A tryptophan at the very end of the target chain offers a binder a broad aromatic surface and a hydrogen-bond donor. It belongs to an inhibitor I9 domain-containing protein from Rhizoctonia solani, and the binder here is a nanobody. All structures and outcomes below are computed predictions, not laboratory measurements.

Target sequence: MSNTSSAPIFLASHNAIPNKYLVRLNDDADVSSHLNWLQQRPNDGLSKVEVTNKFKSINGYGAELGGPVLNELANRPEVKTIAQDRQADW

Starting nanobody: DVQLVESGGGLVQPGGSLRLSCAASESILEFYDVAWYRQGPGEQRELVAVITKFDSIKYADSVKGRFTISRDNAKNMVYLLMSNLRPEDTAVYYCNRDRNDPWGQGTQVTVSS

Predicted structure:
Amino acid sequence: MSNTSSAPIFLASHNAIPNKYLVRLNDDADVSSHLNWLQQRPNDGLSKVEVTNKFKSINGYGAELGGPVLNELANRPEVKTIAQDRQADW
Amino acid sequence: DVQLVESGGGLVQPGGSLRLSCAASESILEFYDVAWYRQGPGEQRELVAVITKFDSIKYADSVKGRFTISRDNAKNMVYLLMSNLRPEDTAVYYCNRDRNDPWGQGTQVTVSS
């Protein structure tokens, strides 16, 4: 049984960008260790992972994430928040 | 869902300054574009300024050079610094991530004249 709650995943209510997510880690998390874990996952051709953006002002990144990877990320203790990327309509 | 709360409005003289604040109920505001809007008496709500999630900034022509939008991700806040205020800036000011999201109550700015 996991002793941690899953990080919240905020889905886009509209204009979602398919398979694109924004991930924030805890401020004290080691990004290099986290990204090493992410890159070491088995590549089965269905679990695509591609880091596309790194934020300058938060400990986080944007990535294309296939199916099962999203749930694995949410269960990582160093992951604070996940949001589905979207095209805002302002 | 994320709720945004506006504050910092008040009564100010023409030429004065105010700083409005936009606080989120959850610590994810940095993942979103945030825009300030305003609605004057008898007018439609209009876009004033935008800061994108990648920190690009846009302003309505009517406020360019007088208003400054900024983001403080450590505090989960977005600000609108309003300088050289004019009576036509009198309005209820709103922040929102997306005009299709629910609107807050806003914060009243009144420039006396």

Numbering runs sequentially along each chain, without an antibody scheme. Mutations are always in the binder, and each design is compared with the working design, the best so far.

## Design 1: position 100

Glutamine goes in place of Asn100, a CDR3 residue resting against the target's His14. Predicted binding is about the same, so the working design stands. Gln100 hydrogen-bonds to the target's Arg86 instead, apparently an even trade of partners.

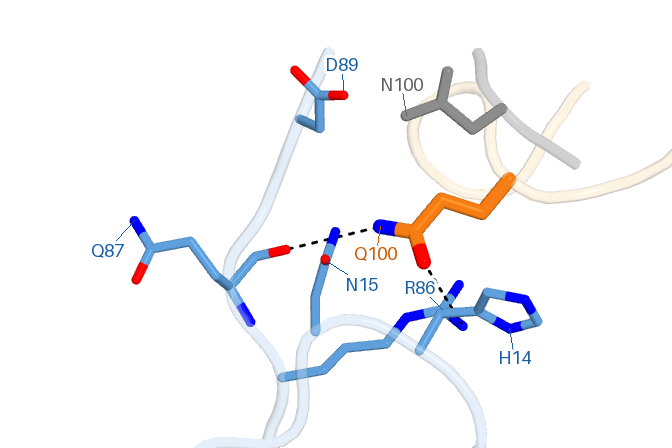
Glutamine (orange) in place of Asn100 (gray, overlaid on the new pose), with target residues including His14 and Arg86 in blue. The close-ups each come from a single predicted structure, whose polar contacts are dashed; only those that persist from model to model count as bonds in the text.

## Design 2: positions 27, 32, 50 and 54

Leucine goes in place of Ser27, phenylalanine of Tyr32, aspartate of Val50 and proline of Phe54. The first two, in CDR1, only graze the target; in CDR2, Val50 meets its Trp90, and Phe54 its Asn53 and Phe55. The set is a predicted loss and is dropped. No reliable pose emerges, though replacing hydrophobic contacts with a charge and a rigid proline could be responsible.

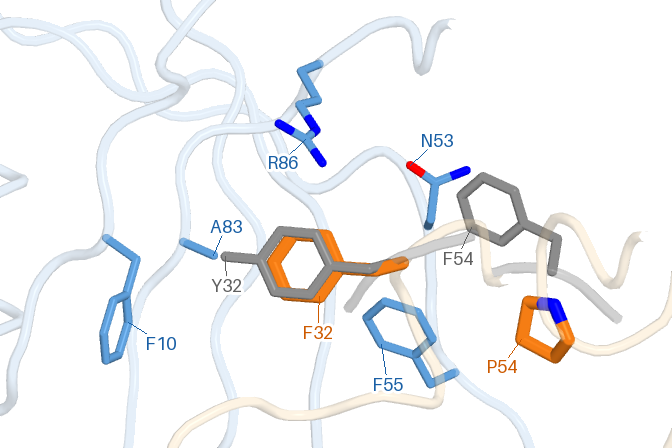
Proline in place of Phe54 and phenylalanine in place of Tyr32, overlaid on the earlier pose near target Phe55 and Ala83.

## Design 3: positions 33 and 58

Histidine goes in place of Asp33 and tryptophan in place of Lys58. Both originals touch the target's Trp90, Asp33 with a hydrogen bond. The binder is predicted to bind more loosely, and neither mutation stays. Its placement is uncertain; added rings may crowd Trp90.

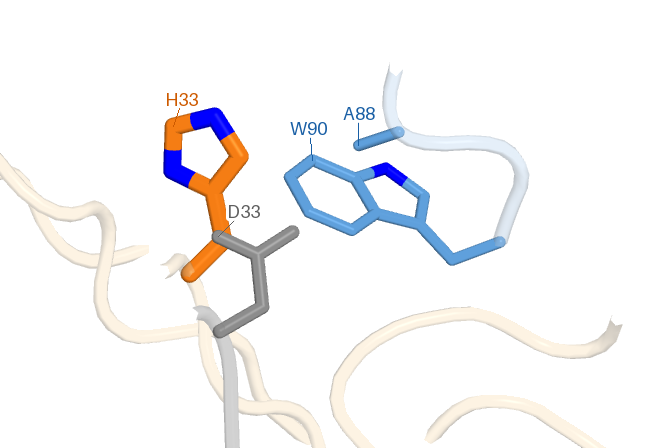
Histidine in place of Asp33, near target Ala88 and Trp90.

## Design 4: positions 28 and 31

In CDR1, leucine goes in place of both Ile28, which touches the target's Phe10, and Phe31, which covers a strand surface including its Leu22, Arg24, Phe55 and Ala83. The binder is predicted to grip more firmly and becomes the working design. Leu28 keeps the Phe10 contact, Leu31 covers less surface, and binder Asp98 gains a hydrogen bond to the target's Trp90 backbone. That adjustment may help, but neither leucine can be credited alone.

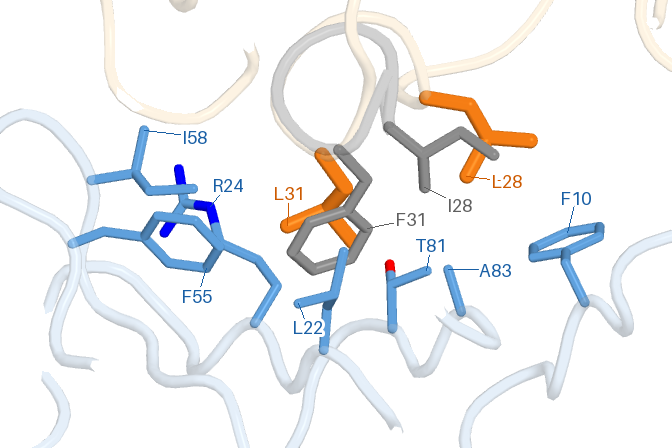
Leucine in place of Phe31 and Ile28, near target Phe10, Arg24 and Phe55.

## Design 5: position 100

Serine goes in place of Asn100, which now lies against the target's Arg86. Predicted binding is weaker, so asparagine stays. Ser100 forms a backbone hydrogen bond to the target's Ser13, which may not repay the lost Arg86 contact in this version of the loop.

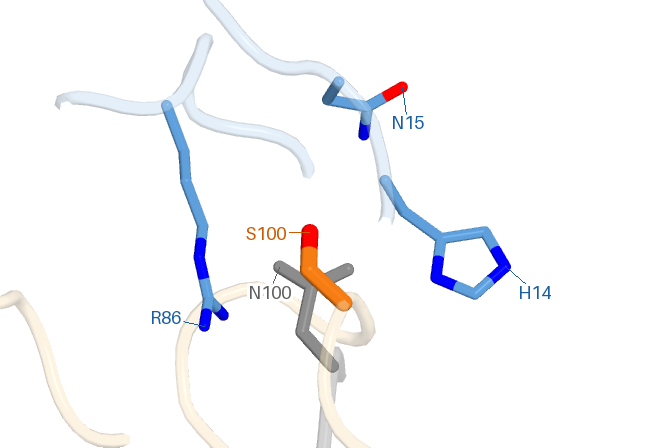
Serine in place of Asn100, near target His14, Asn15 and Arg86.

## Design 6: position 50

Phenylalanine goes in place of Val50, beside the target's Trp90. This is a predicted loss and is discarded. Phe50 still touches Trp90, but binder Asp33 and Asp98 lose their hydrogen bonds to it and Lys58 loses contact. The larger ring probably disturbs a snug fit.

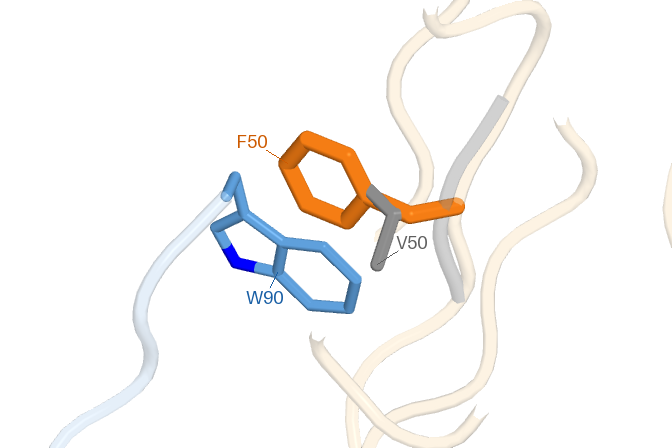
Phenylalanine in place of Val50, beside target Trp90.

## Design 7: positions 30 and 31

Proline goes in place of Glu30, which forms a salt bridge with the target's Arg24, and phenylalanine in place of Leu31, which touches its Arg24, Phe55 and Thr81. The binder is expected to bind as before, and the working design is unchanged. The salt bridge disappears while Phe31 spreads to the target's Leu22, Ile58 and Ala83, so the effects may cancel.

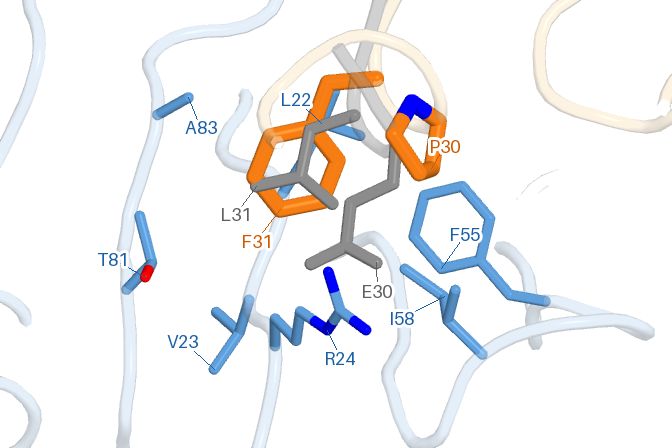
Phenylalanine in place of Leu31 and proline in place of Glu30, near target Leu22, Arg24 and Ile58.

## Design 8: positions 32, 52, 98 and 99

Threonine goes in place of Tyr32, arginine of Thr52, phenylalanine of Asp98 and tyrosine of Arg99. Thr52 touches the target's Trp90, Asp98 hydrogen-bonds to its backbone at Asp89 and Trp90, and the others make only glancing contact. The predicted grip is less firm, and the set is dropped. The pose shifts, with Phe98 against the target's His14 and Tyr99 against its Phe10. The new rings may pull the binder away from a better fit.

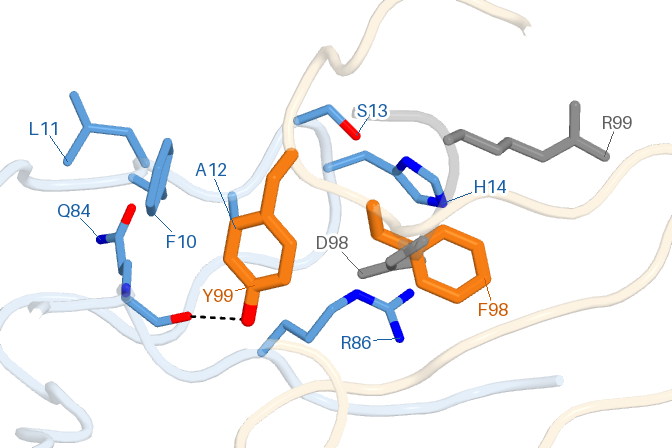
Phenylalanine in place of Asp98 and tyrosine in place of Arg99 near target Phe10, His14 and Arg86, with the old binder overlaid on the new pose.

## Design 9: positions 30, 31, 98 and 100

Tyrosine goes in place of Glu30, phenylalanine of Leu31, glycine of Asp98 and serine of Asn100. The first two originals meet the target's Arg24, Asp98 its chain end, and Asn100 its Arg86. Predicted binding is stronger, and all four mutations enter the working design.

Tyr30 lies against the target's Arg24 and hydrogen-bonds to its Thr81, while Phe31 covers the strand surface broadly. Ser100 hydrogen-bonds to the target's Asn15 and Asp89. Serine alone was unfavorable, so flexible Gly98 may be what lets it reach these partners.

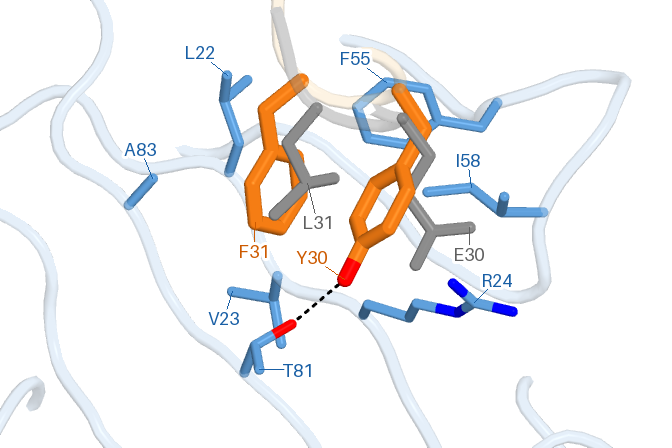
Phenylalanine in place of Leu31 and tyrosine in place of Glu30, near target Arg24, Phe55 and Thr81.

## Design 10: position 56

Threonine goes in place of Ser56, a CDR2 residue without lasting target contact. The mutation is predicted to be binding-neutral and is not kept. Thr56 also stays clear of the target, which probably explains the indifference.

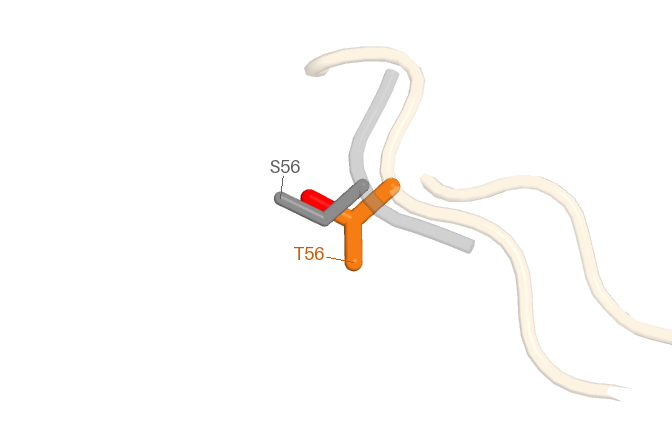
Threonine in place of Ser56, with no target residue close enough to draw.

## Design 11: position 35

Tryptophan goes in place of Ala35, which brushes the target's Trp90. The binder is predicted to bind more loosely, so alanine stays. Trp35 reaches the target's Ala88 and Trp90, but binder Asp33 loses its hold on Trp90. Extra bulk seems to displace an existing partner.

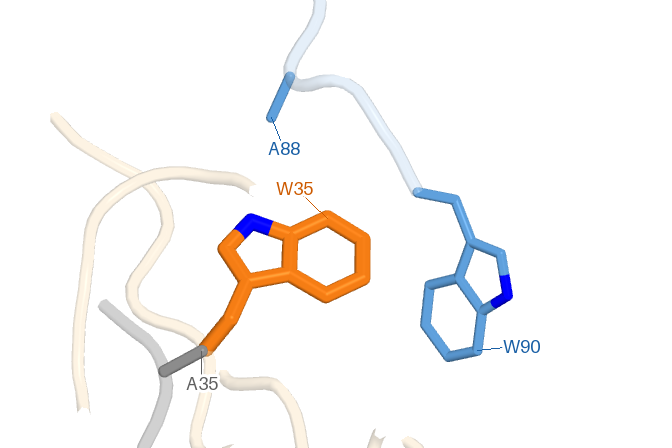
Tryptophan in place of Ala35, near target Ala88 and Trp90.

## Design 12: position 99

Isoleucine goes in place of Arg99, whose backbone hydrogen-bonds to the target's Asp89. The predicted grip is just as firm, and the working design stands. Ile99 touches the target's Asn15, Arg86 and Ala88, while binder Ala35 and Tyr37 meet Trp90. This packing may offset lost hydrogen bonds, including the one from binder Asp33 to Trp90.

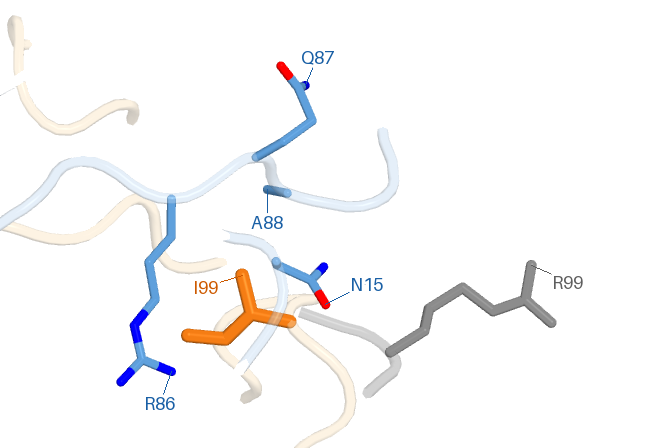
Isoleucine in place of Arg99 near target Asn15, Arg86 and Ala88, with the old binder overlaid on the new pose.

## Design 13: position 98

Aspartate goes in place of Gly98, which skims the target's Arg86, Asp89 and Trp90. Predicted binding is far weaker, so glycine stays. Asp98 gains a salt bridge to Arg86, but takes over backbone bonding to Asp89 from binder Arg99, and binder Leu47 leaves Trp90. This loop probably fits best without a side chain here, whatever the appeal of a charge pair.

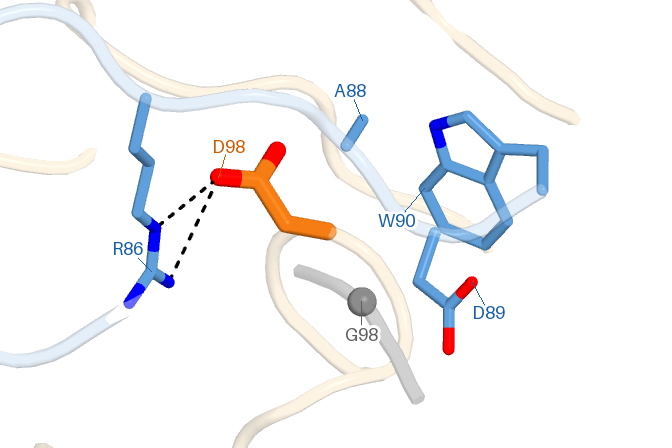
Aspartate in place of Gly98, near target Arg86, Asp89 and Trp90.

## Design 14: positions 53 and 54

Aspartate goes in place of Lys53, which forms a salt bridge with the target's Asp85, and isoleucine in place of Phe54, which meets its Asn53 and Phe55. The pair is a predicted loss and is dropped. Both new residues largely disengage. Charge reversal near Asp85 and removal of the ring are each plausible causes.

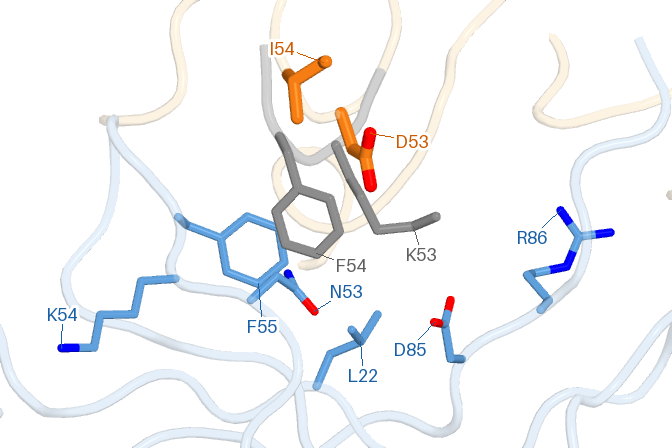
Isoleucine in place of Phe54 and aspartate in place of Lys53, near target Asn53, Phe55 and Asp85.

## Design 15: positions 31 and 54

Isoleucine goes in place of Phe31 and leucine in place of Phe54, two rings that touch the target's Phe55. The binder is expected to bind far more loosely, and both phenylalanines stay. Ile31 reaches only the target's Ala83, and Leu54 only its Phe55. Leucine served at position 31 earlier, so isoleucine's different branching, or losing both rings together, may be the problem.

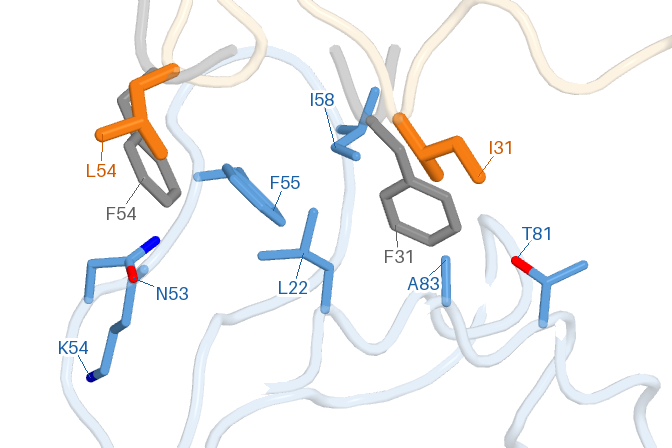
Isoleucine in place of Phe31 and leucine in place of Phe54, near target Phe55 and Ala83.

## Design 16: positions 30, 53, 55 and 98

Glutamate goes in place of Tyr30, arginine of Lys53, glycine of Asp55 and aspartate of Gly98. The originals contact the target's Thr81, Asp85, Ser57 and, lightly, its chain end, respectively. The predicted grip is far less firm, and nothing is kept. There is no dependable pose to inspect, but Asp98 alone was very costly and could account for much of this.

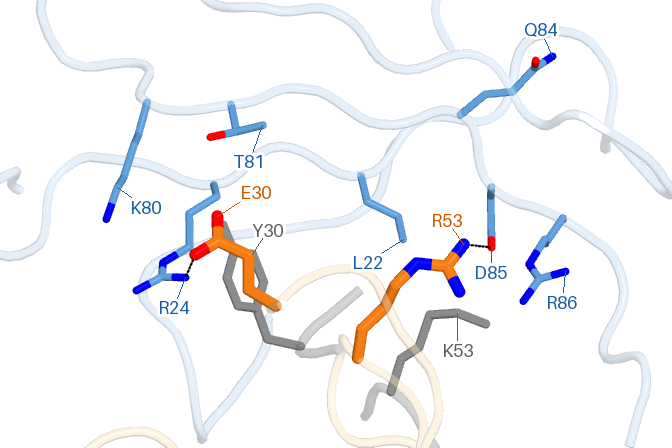
Arginine in place of Lys53 and glutamate in place of Tyr30, near target Arg24, Thr81 and Asp85.

## Design 17: position 32

Methionine goes in place of Tyr32, which grazes the target's Ala83 and Arg86. Predicted binding is stronger, and this becomes the working design. Met32 has no persistent target contact, and although binder Ser100 gains a hydrogen bond to the target's His14, other contacts are lost. The contacts do not clearly explain the gain.

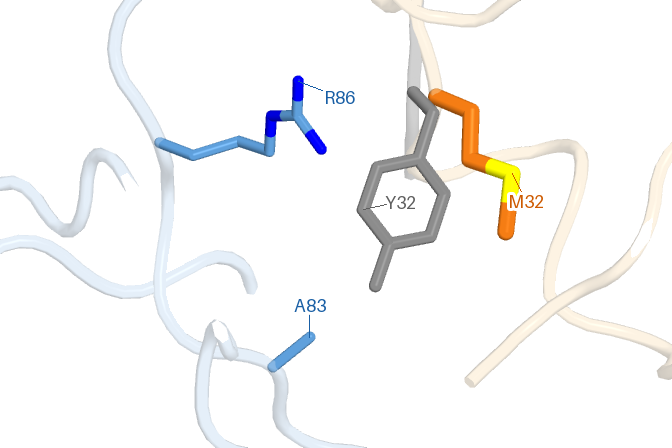
Methionine in place of Tyr32, near target Ala83 and Arg86.

## What the predictions favor

Design 17 is the best overall, with a confidently modelled interface and far better predicted binding than the start. It carries Leu28, Tyr30, Met32, Gly98 and Ser100, with Phe31 restored.

Final nanobody: DVQLVESGGGLVQPGGSLRLSCAASESLLYFMDVAWYRQGPGEQRELVAVITKFDSIKYADSVKGRFTISRDNAKNMVYLLMSNLRPEDTAVYYCNRGRSDPWGQGTQVTVSS

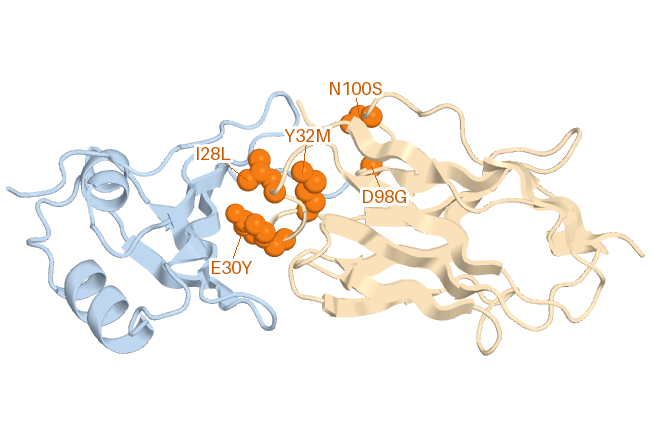
The final complex, with the target pale blue, the binder pale orange and side chains that differ from the start as orange spheres.

On the target's strand surface, the predictions favor aromatic binder residues: Phe31 across Leu22, Phe55 and Ala83, Tyr30 against Arg24 and Thr81, and Phe54 beside Phe55. Binder Leu28 supplies hydrophobic contact to the target's Phe10, and Lys53 a positive partner for its Asp85.

The target's Trp90 is best served by the binder's existing Asp33, Leu47, Val50 and Lys58, with a small residue at position 35. In CDR3, the predictions favor glycine at 98 together with serine at 100, which hydrogen-bonds to the target's His14, Asn15 and Asp89. Binder positions 56 and 99 tolerate the single mutations tried, and position 32 does better with methionine than tyrosine.

The changes to avoid are new rings crowding Trp90, aspartate at 98 in this loop, and combinations that strip away Phe54 along with Lys53 or Phe31.